Scientist: The target is a CAAX amino protease family protein from Streptococcus. Its site is a patch of strands and neighbouring loops, modelled with a 94-residue minibinder.

The target sequence is: MSDAFADVAKMKKIKEDIKNHEGQLVELTLENGRKRERNRIGRLTEVYQSLFIVEFTDDSNVPGAINNTTVESYTYSDILTEKTLIRYLDAAEQAELENK

The starting binder is: EEERKYYELELSHRLRDKNGKILKFAGPRKFRGDSEEEAARNIIFYLSDTLEGSDGVFEIEISVKGKVSEKTFRKIRRALPSISPESEIRILLQ

Here is the predicted structure of the unmutated complex.
Amino acid sequence: MSDAFADVAKMKKIKEDIKNHEGQLVELTLENGRKRERNRIGRLTEVYQSLFIVEFTDDSNVPGAINNTTVESYTYSDILTEKTLIRYLDAAEQAELENK
Amino acid sequence: EEERKYYELELSHRLRDKNGKILKFAGPRKFRGDSEEEAARNIIFYLSDTLEGSDGVFEIEISVKGKVSEKTFRKIRRALPSISPESEIRILLQ
């Protein structure tokens, strides 16, 4: 059972975790009513006081084609309330994706 | 209504000095919420954070794309002078 002090501590930890992973790859899963998730991997490019920014780039299978880039914002409240689930990729996972 | 409906607004902004030189350009980026008001509030949070400590800014041009009611547009417009009181602010709806 959650209480107000626990929520404040969780929010502080969420903000610290996000700041500590600035510039790194994260996996985001959206919890919405129709579908459980959309798993997307993006780079955590900007960290602000009330929200953070993730950049998603779709890899093209067509040589010479332009990669599609989508930039989206997420609030720390979205993480706290689990509207958005975040997983931080470890160094090995990040190296594999960047060496492909 | 769909069972997973959420509101999504797309924002670009541009900061200029008094000579018209672009000091900062950002966009487009998506802001979402469970309601139109929440999406707009997230835009206001973003603008507040991004404009904090900005020196020399004379004009702020904001382009908002998406379905925005007049009530929500006025809420964004009303919040911006508090964020950057010495700047001329222009908001473009698309």

How do they meet?

Colleague: All the structures and binding effects here are computed predictions, with no laboratory measurement behind them. The binder's third strand, from Arg29 to Arg32, runs alongside target residues Thr70 to Ser73. Its first helix sets Phe45, Tyr46 and Asp49 against the target stretch from Tyr48 to Leu51. Binder Asp34 and Glu38 form salt bridges with target Lys83.

Scientist: The first trial makes the binder edits K30N and D49Y. Do they reduce predicted affinity?

Colleague: Yes, sharply. Binder Lys30 lies against target Thr70 and Glu72, while binder Asp49 hydrogen-bonds to the backbone of target Gln49 and Ser50. The variant has no reliable placement. Asparagine may be too short for that packing, or tyrosine too bulky for the loop, but their effects can't be separated.

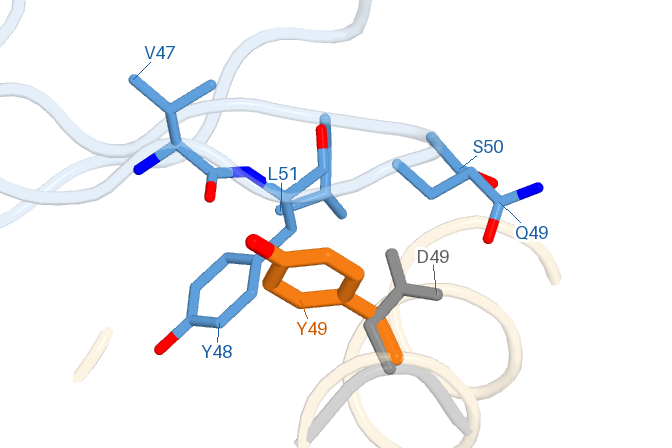
D49Y is overlaid on the earlier pose, with the old side chain gray, the new one orange and target Val47 to Leu51 blue. Dashes in these pictures mark polar contacts in a single prediction; the text follows the consensus of the predictions, so the two can differ.

Scientist: Would R29D with F45L be expected to bind any differently from the start?

Colleague: Yes, far more weakly, with no dependable pose. Binder Arg29 makes a salt bridge with target Glu46 and touches target Val71, and binder Phe45 rests on target Ser50. Aspartate would put a negative charge beside that glutamate, a plausible cause, though this trial doesn't isolate it.

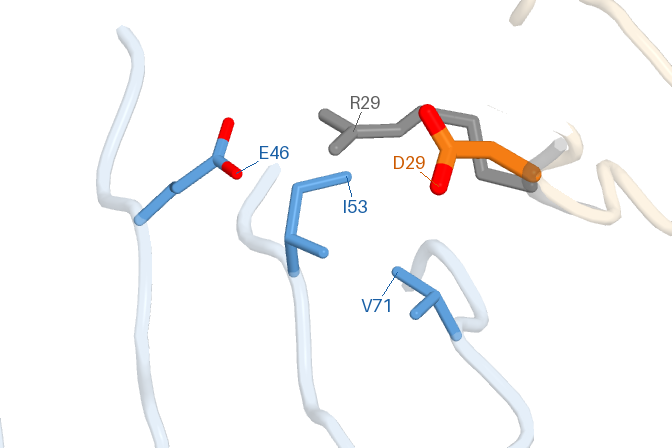
R29D is overlaid on the earlier pose beside target Glu46, Ile53 and Val71.

Scientist: What does F31N do to modelled affinity?

Colleague: It lowers it greatly. Binder Phe31 sits in the pairing strand against target Ser73, and with asparagine the complex becomes uncertain. A small polar side chain probably supports that strand less well than an aromatic ring.

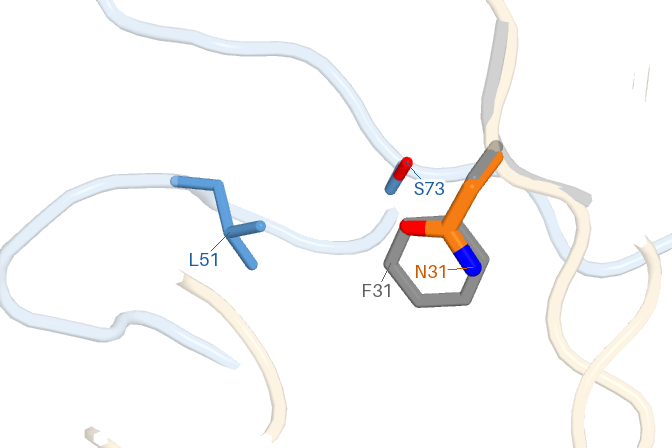
F31N is overlaid on the earlier pose near target Leu51 and Ser73.

Scientist: Is Y6I with G53E predicted to be enhancing, neutral or detrimental?

Colleague: Enhancing, so this becomes the working design. Binder loop position 6 has no lasting target contact before or after. In the helix, Glu53 just grazes target Tyr48, where glycine has no steady contact. Meanwhile binder Arg4 leaves target Asn32, and binder Glu38 loses its bridge to target Lys83. Replacing glycine may steady the helix, but neither edit can take the credit alone.

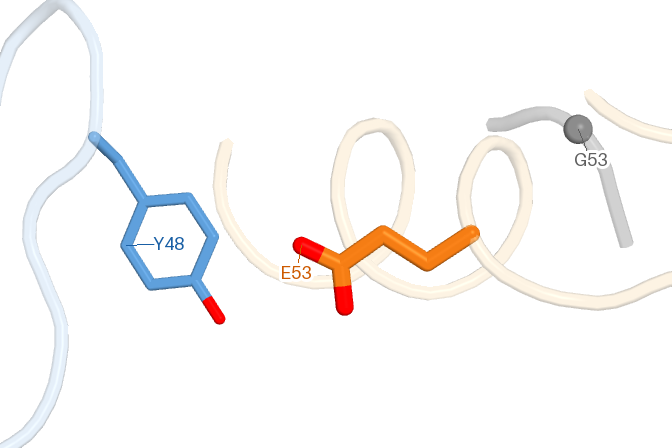
G53E appears beside target Tyr48, with the old binder overlaid on the new pose.

Scientist: Does R32V reduce the working design's predicted affinity?

Colleague: Yes, severely. Binder Arg32 forms a salt bridge with target Glu72, despite the like charge of target Arg40 nearby. Valine offers neither reach nor polar groups, which may be why no convincing complex emerges.

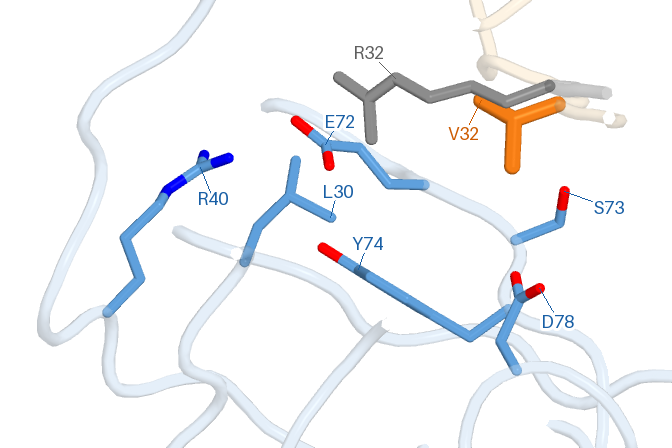
R32V is shown among target residues including Arg40, Glu72 and Tyr74.

Scientist: Would K30F change how strongly the binder is expected to bind?

Colleague: Yes, it binds much more weakly in the prediction. Besides its side-chain packing, binder Lys30 makes backbone hydrogen bonds with target Val71 and Ser73. Phenylalanine could make those too, yet its variant can't be placed with confidence. The ring may fit poorly between target Thr70 and Glu72.

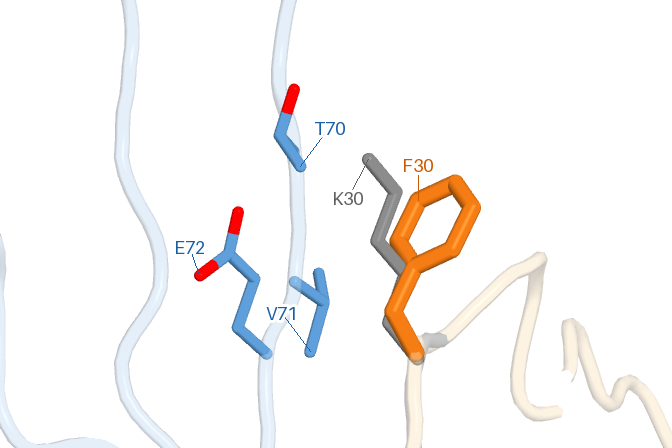
K30F is shown opposite target Thr70, Val71 and Glu72.

Scientist: What do R4L and R32L together do to computed affinity?

Colleague: They lower it steeply, leaving the pose unresolved. In the working design, binder Arg4 leans on target Lys83 from a loop, and binder Arg32 pairs with target Glu72. Leucine can't make that salt bridge, but either edit could contribute.

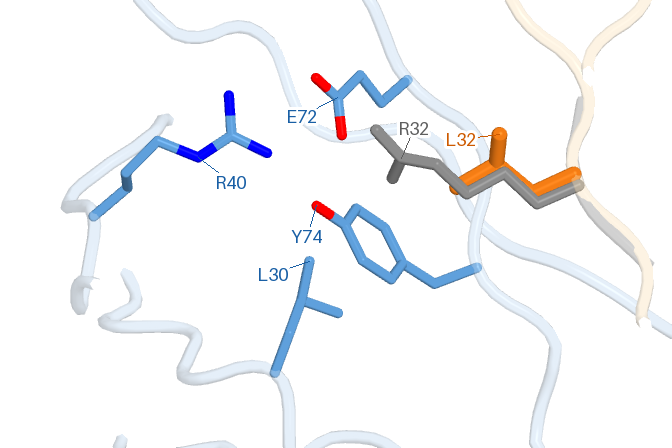
R32L is overlaid on the earlier pose near target Leu30, Arg40, Glu72 and Tyr74.

Scientist: How would you classify the predicted effect of K30L?

Colleague: Detrimental, though less so than phenylalanine. Binder Leu30 keeps the backbone hydrogen bonds and still touches target Glu72, but no longer meets target Thr70. Since the strand pairing survives, the side chain seems to matter too, perhaps through lysine's length and its positive charge near the glutamate.

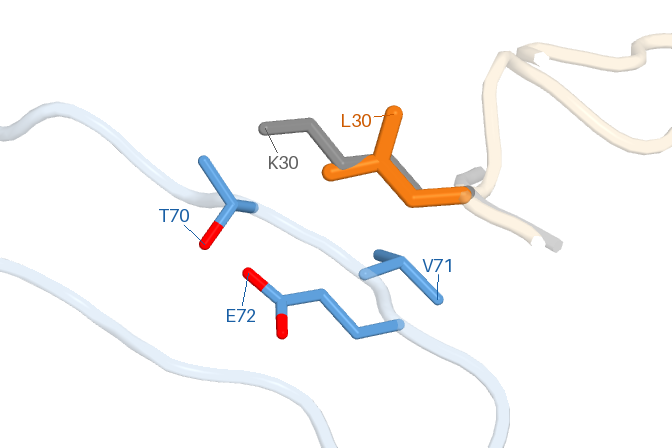
K30L is shown opposite target Thr70, Val71 and Glu72.

Scientist: Does R29F with D49L reduce modelled affinity?

Colleague: Yes, heavily, and there is no trustworthy pose. Phenylalanine at binder position 29 can't form the salt bridge to target Glu46. Binder Asp49, which here only rests against target Tyr48, also loses its charge. Either change could be responsible.

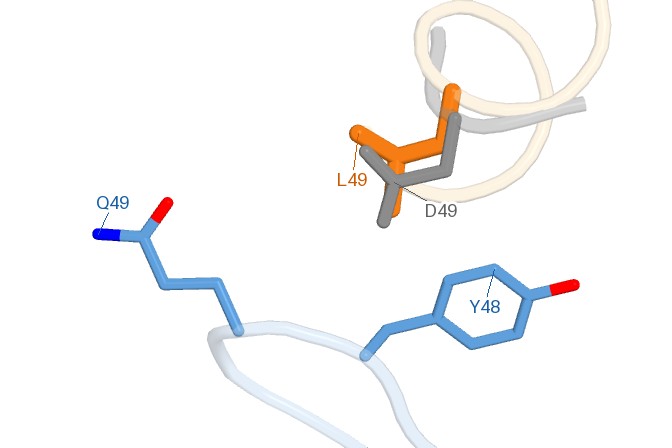
D49L is overlaid on the earlier pose beside target Tyr48 and Gln49.

Scientist: Would K24H with E37D alter predicted binding?

Colleague: Yes, it becomes far weaker, with no clear placement. Neither Lys24, in the binder's second strand, nor Glu37, in its first helix, touches the target consistently, so the contacts don't explain this.

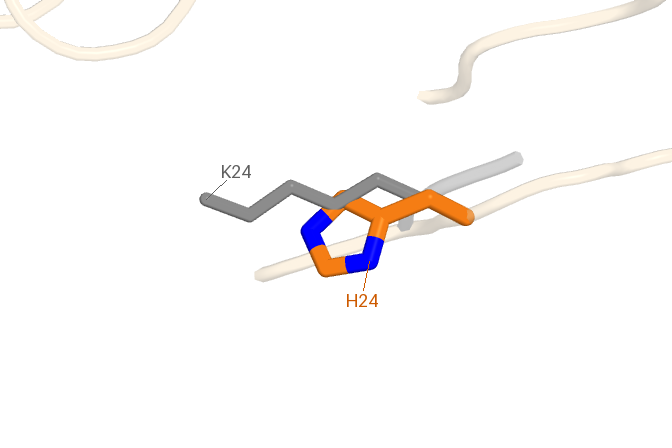
K24H is overlaid on the earlier pose, with no target residue close enough to draw.

Scientist: What does K24H do to expected affinity when paired with I43L?

Colleague: That pair also lowers it greatly and leaves the complex uncertain. Binder Ile43, in the helix, likewise has no steady target contact. The shared K24H is a suspect, but neither trial tests it alone.

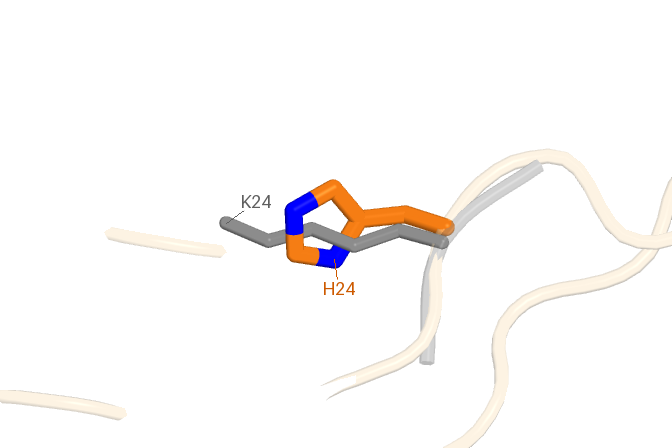
K24H from this pair is overlaid on the earlier pose, again with no target residue in range.

Scientist: Is E3Y with R32H enhancing, neutral or detrimental in the model?

Colleague: Neutral, so the working design stays as it is. Binder Tyr3 reaches target Arg34, whereas the glutamate has no stable contact. Binder His32 gives up the bridge to target Glu72, but avoids the like-charge pairing with Arg40 and hydrogen-bonds to the backbone of Ser73. Binder Phe31 also gains contact with target Leu51. These gains and losses may cancel.

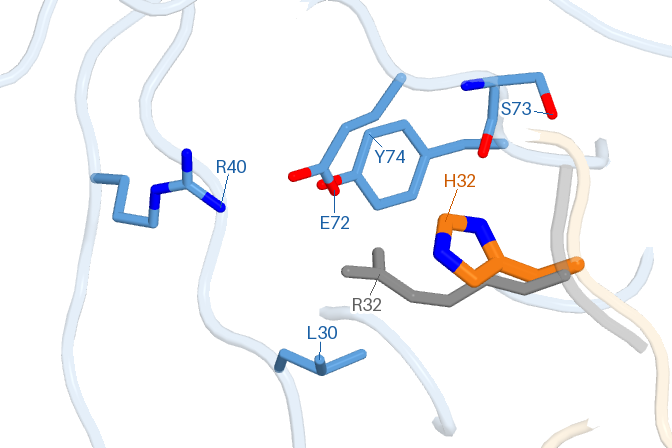
R32H is shown among target residues including Arg40, Glu72 and Ser73.

Scientist: Do E3K and R32F reduce predicted affinity?

Colleague: Yes, by a wide margin, with no settled pose. Binder Glu3 has no regular target contact to lose, while phenylalanine at 32 offers neither arginine's salt bridge nor histidine's side-chain hydrogen bond. That fits a need for polarity there, though E3K may contribute.

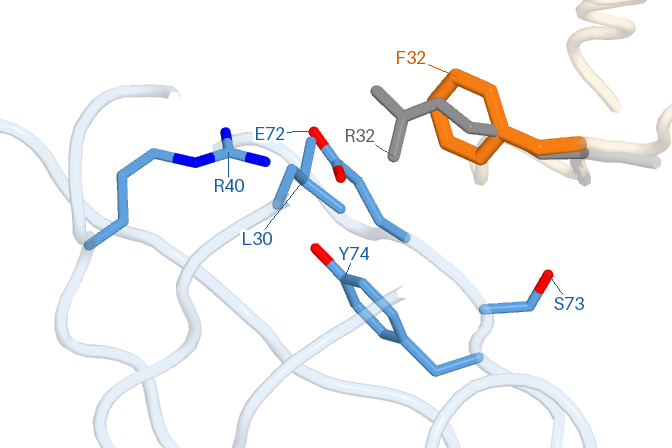
R32F is overlaid on the earlier pose near target Arg40, Glu72 and Ser73.

Scientist: Would R4V alone be expected to bind any differently?

Colleague: Yes, far more weakly. Binder Arg4 touches target Lys83, and the valine variant has no reliable placement. A short, branched side chain may suit this loop poorly, but that contact hardly explains so large a drop.

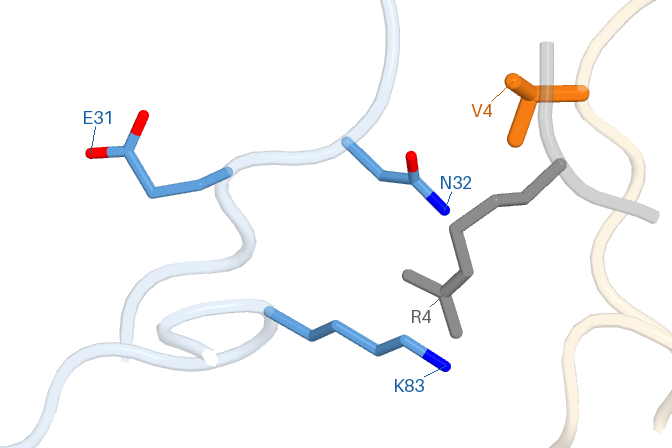
R4V is shown with target Glu31, Asn32 and Lys83.

Scientist: What does T50V do to computed affinity?

Colleague: It raises it, and the edit joins the working design. Thr50, in the binder's helix, only brushes target Tyr48, whereas valine sits against it. Swapping a hydroxyl for a methyl keeps the shape and probably gives the aromatic ring a better nonpolar partner.

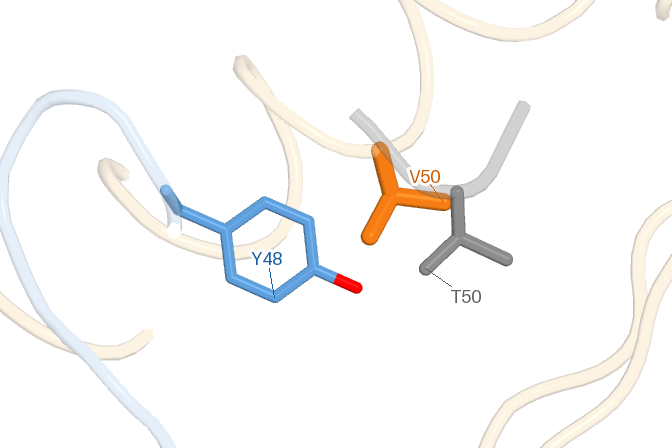
T50V is shown beside target Tyr48.

Scientist: How would you classify the modelled effect of E3I?

Colleague: Neutral, and it isn't carried forward. Binder Glu3 now skims target Arg34 and Lys35, and isoleucine makes fuller contact with Arg34. Extra packing there seems to add little.

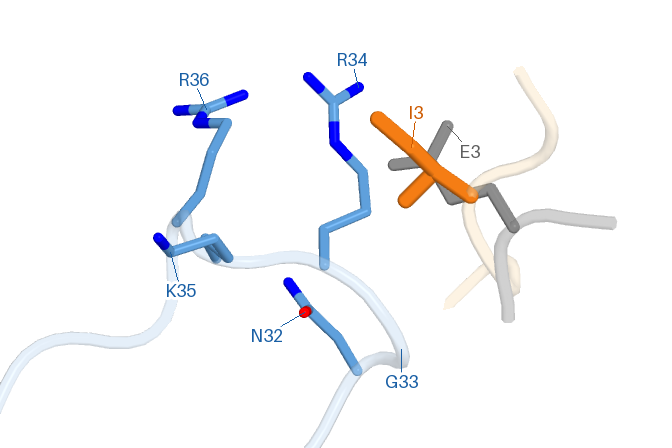
E3I is shown beside target residues Asn32 to Arg36.

Scientist: Does F45L with S54I reduce predicted affinity?

Colleague: No, it raises it, and both edits are kept. Binder Leu45 rests on target Ser50 as phenylalanine does, and binder loop position 54 has no steady target contact either way. Binder Asp49 gains packing against target Ser50 and loses a hydrogen bond to the backbone of target Gln49. The helix may sit a little differently, but the gain can't be assigned to either edit. It does make R29D the likelier culprit in the earlier pairing with F45L.

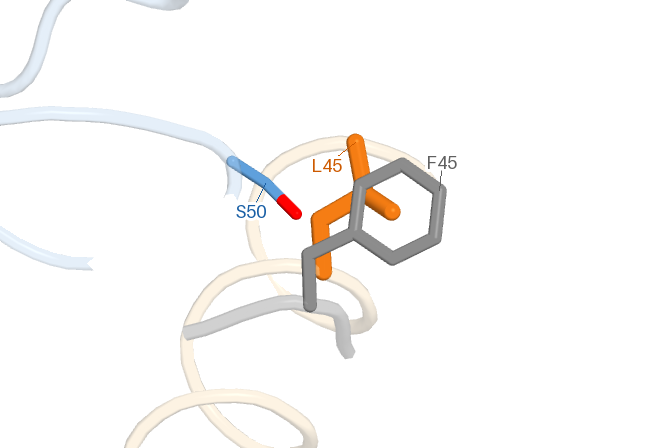
F45L is shown beside target Ser50.

Scientist: Which design comes out best overall?

Colleague: The one carrying Y6I, F45L, T50V, G53E and S54I. It is predicted to bind far better than the start, with a confidently modelled interface.

Its sequence is: EEERKIYELELSHRLRDKNGKILKFAGPRKFRGDSEEEAARNIILYLSDVLEEIDGVFEIEISVKGKVSEKTFRKIRRALPSISPESEIRILLQ

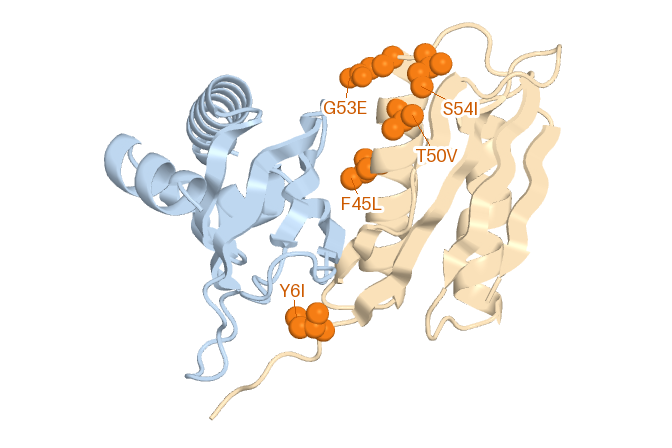
The whole final complex shows the target in pale blue and the binder in pale orange, with side chains that differ from the start as orange spheres.

Scientist: So what does this target want from a binder?

Colleague: The predictions favor a strand that pairs with the backbone of target Val71 and Ser73 and carries long, positive side chains. Binder Arg29 meets target Glu46, while binder Lys30 and Arg32 flank target Glu72, with aromatic Phe31 between them in the strand. Histidine at 32 is tolerated, at least alongside E3Y.

They also favor a helix covering the target's Tyr48 loop. Binder Tyr46, a small nonpolar Val50 and Glu53 gather around that tyrosine, while binder Leu45 and a hydrogen-bonding Asp49 meet target Ser50. In the final model, acidic binder residues Asp34 and Glu38 pair with target Lys83, though no trial edits them, and binder Arg4 hydrogen-bonds to the backbone of target Glu31.

On the binder, the predictions argue against hydrophobic replacements at 4, 30 and 32, and against asparagine at 31. On evidence from paired edits only, they also discourage replacing Arg29, Asp49 or Lys24, even though that lysine has no steady contact with the target.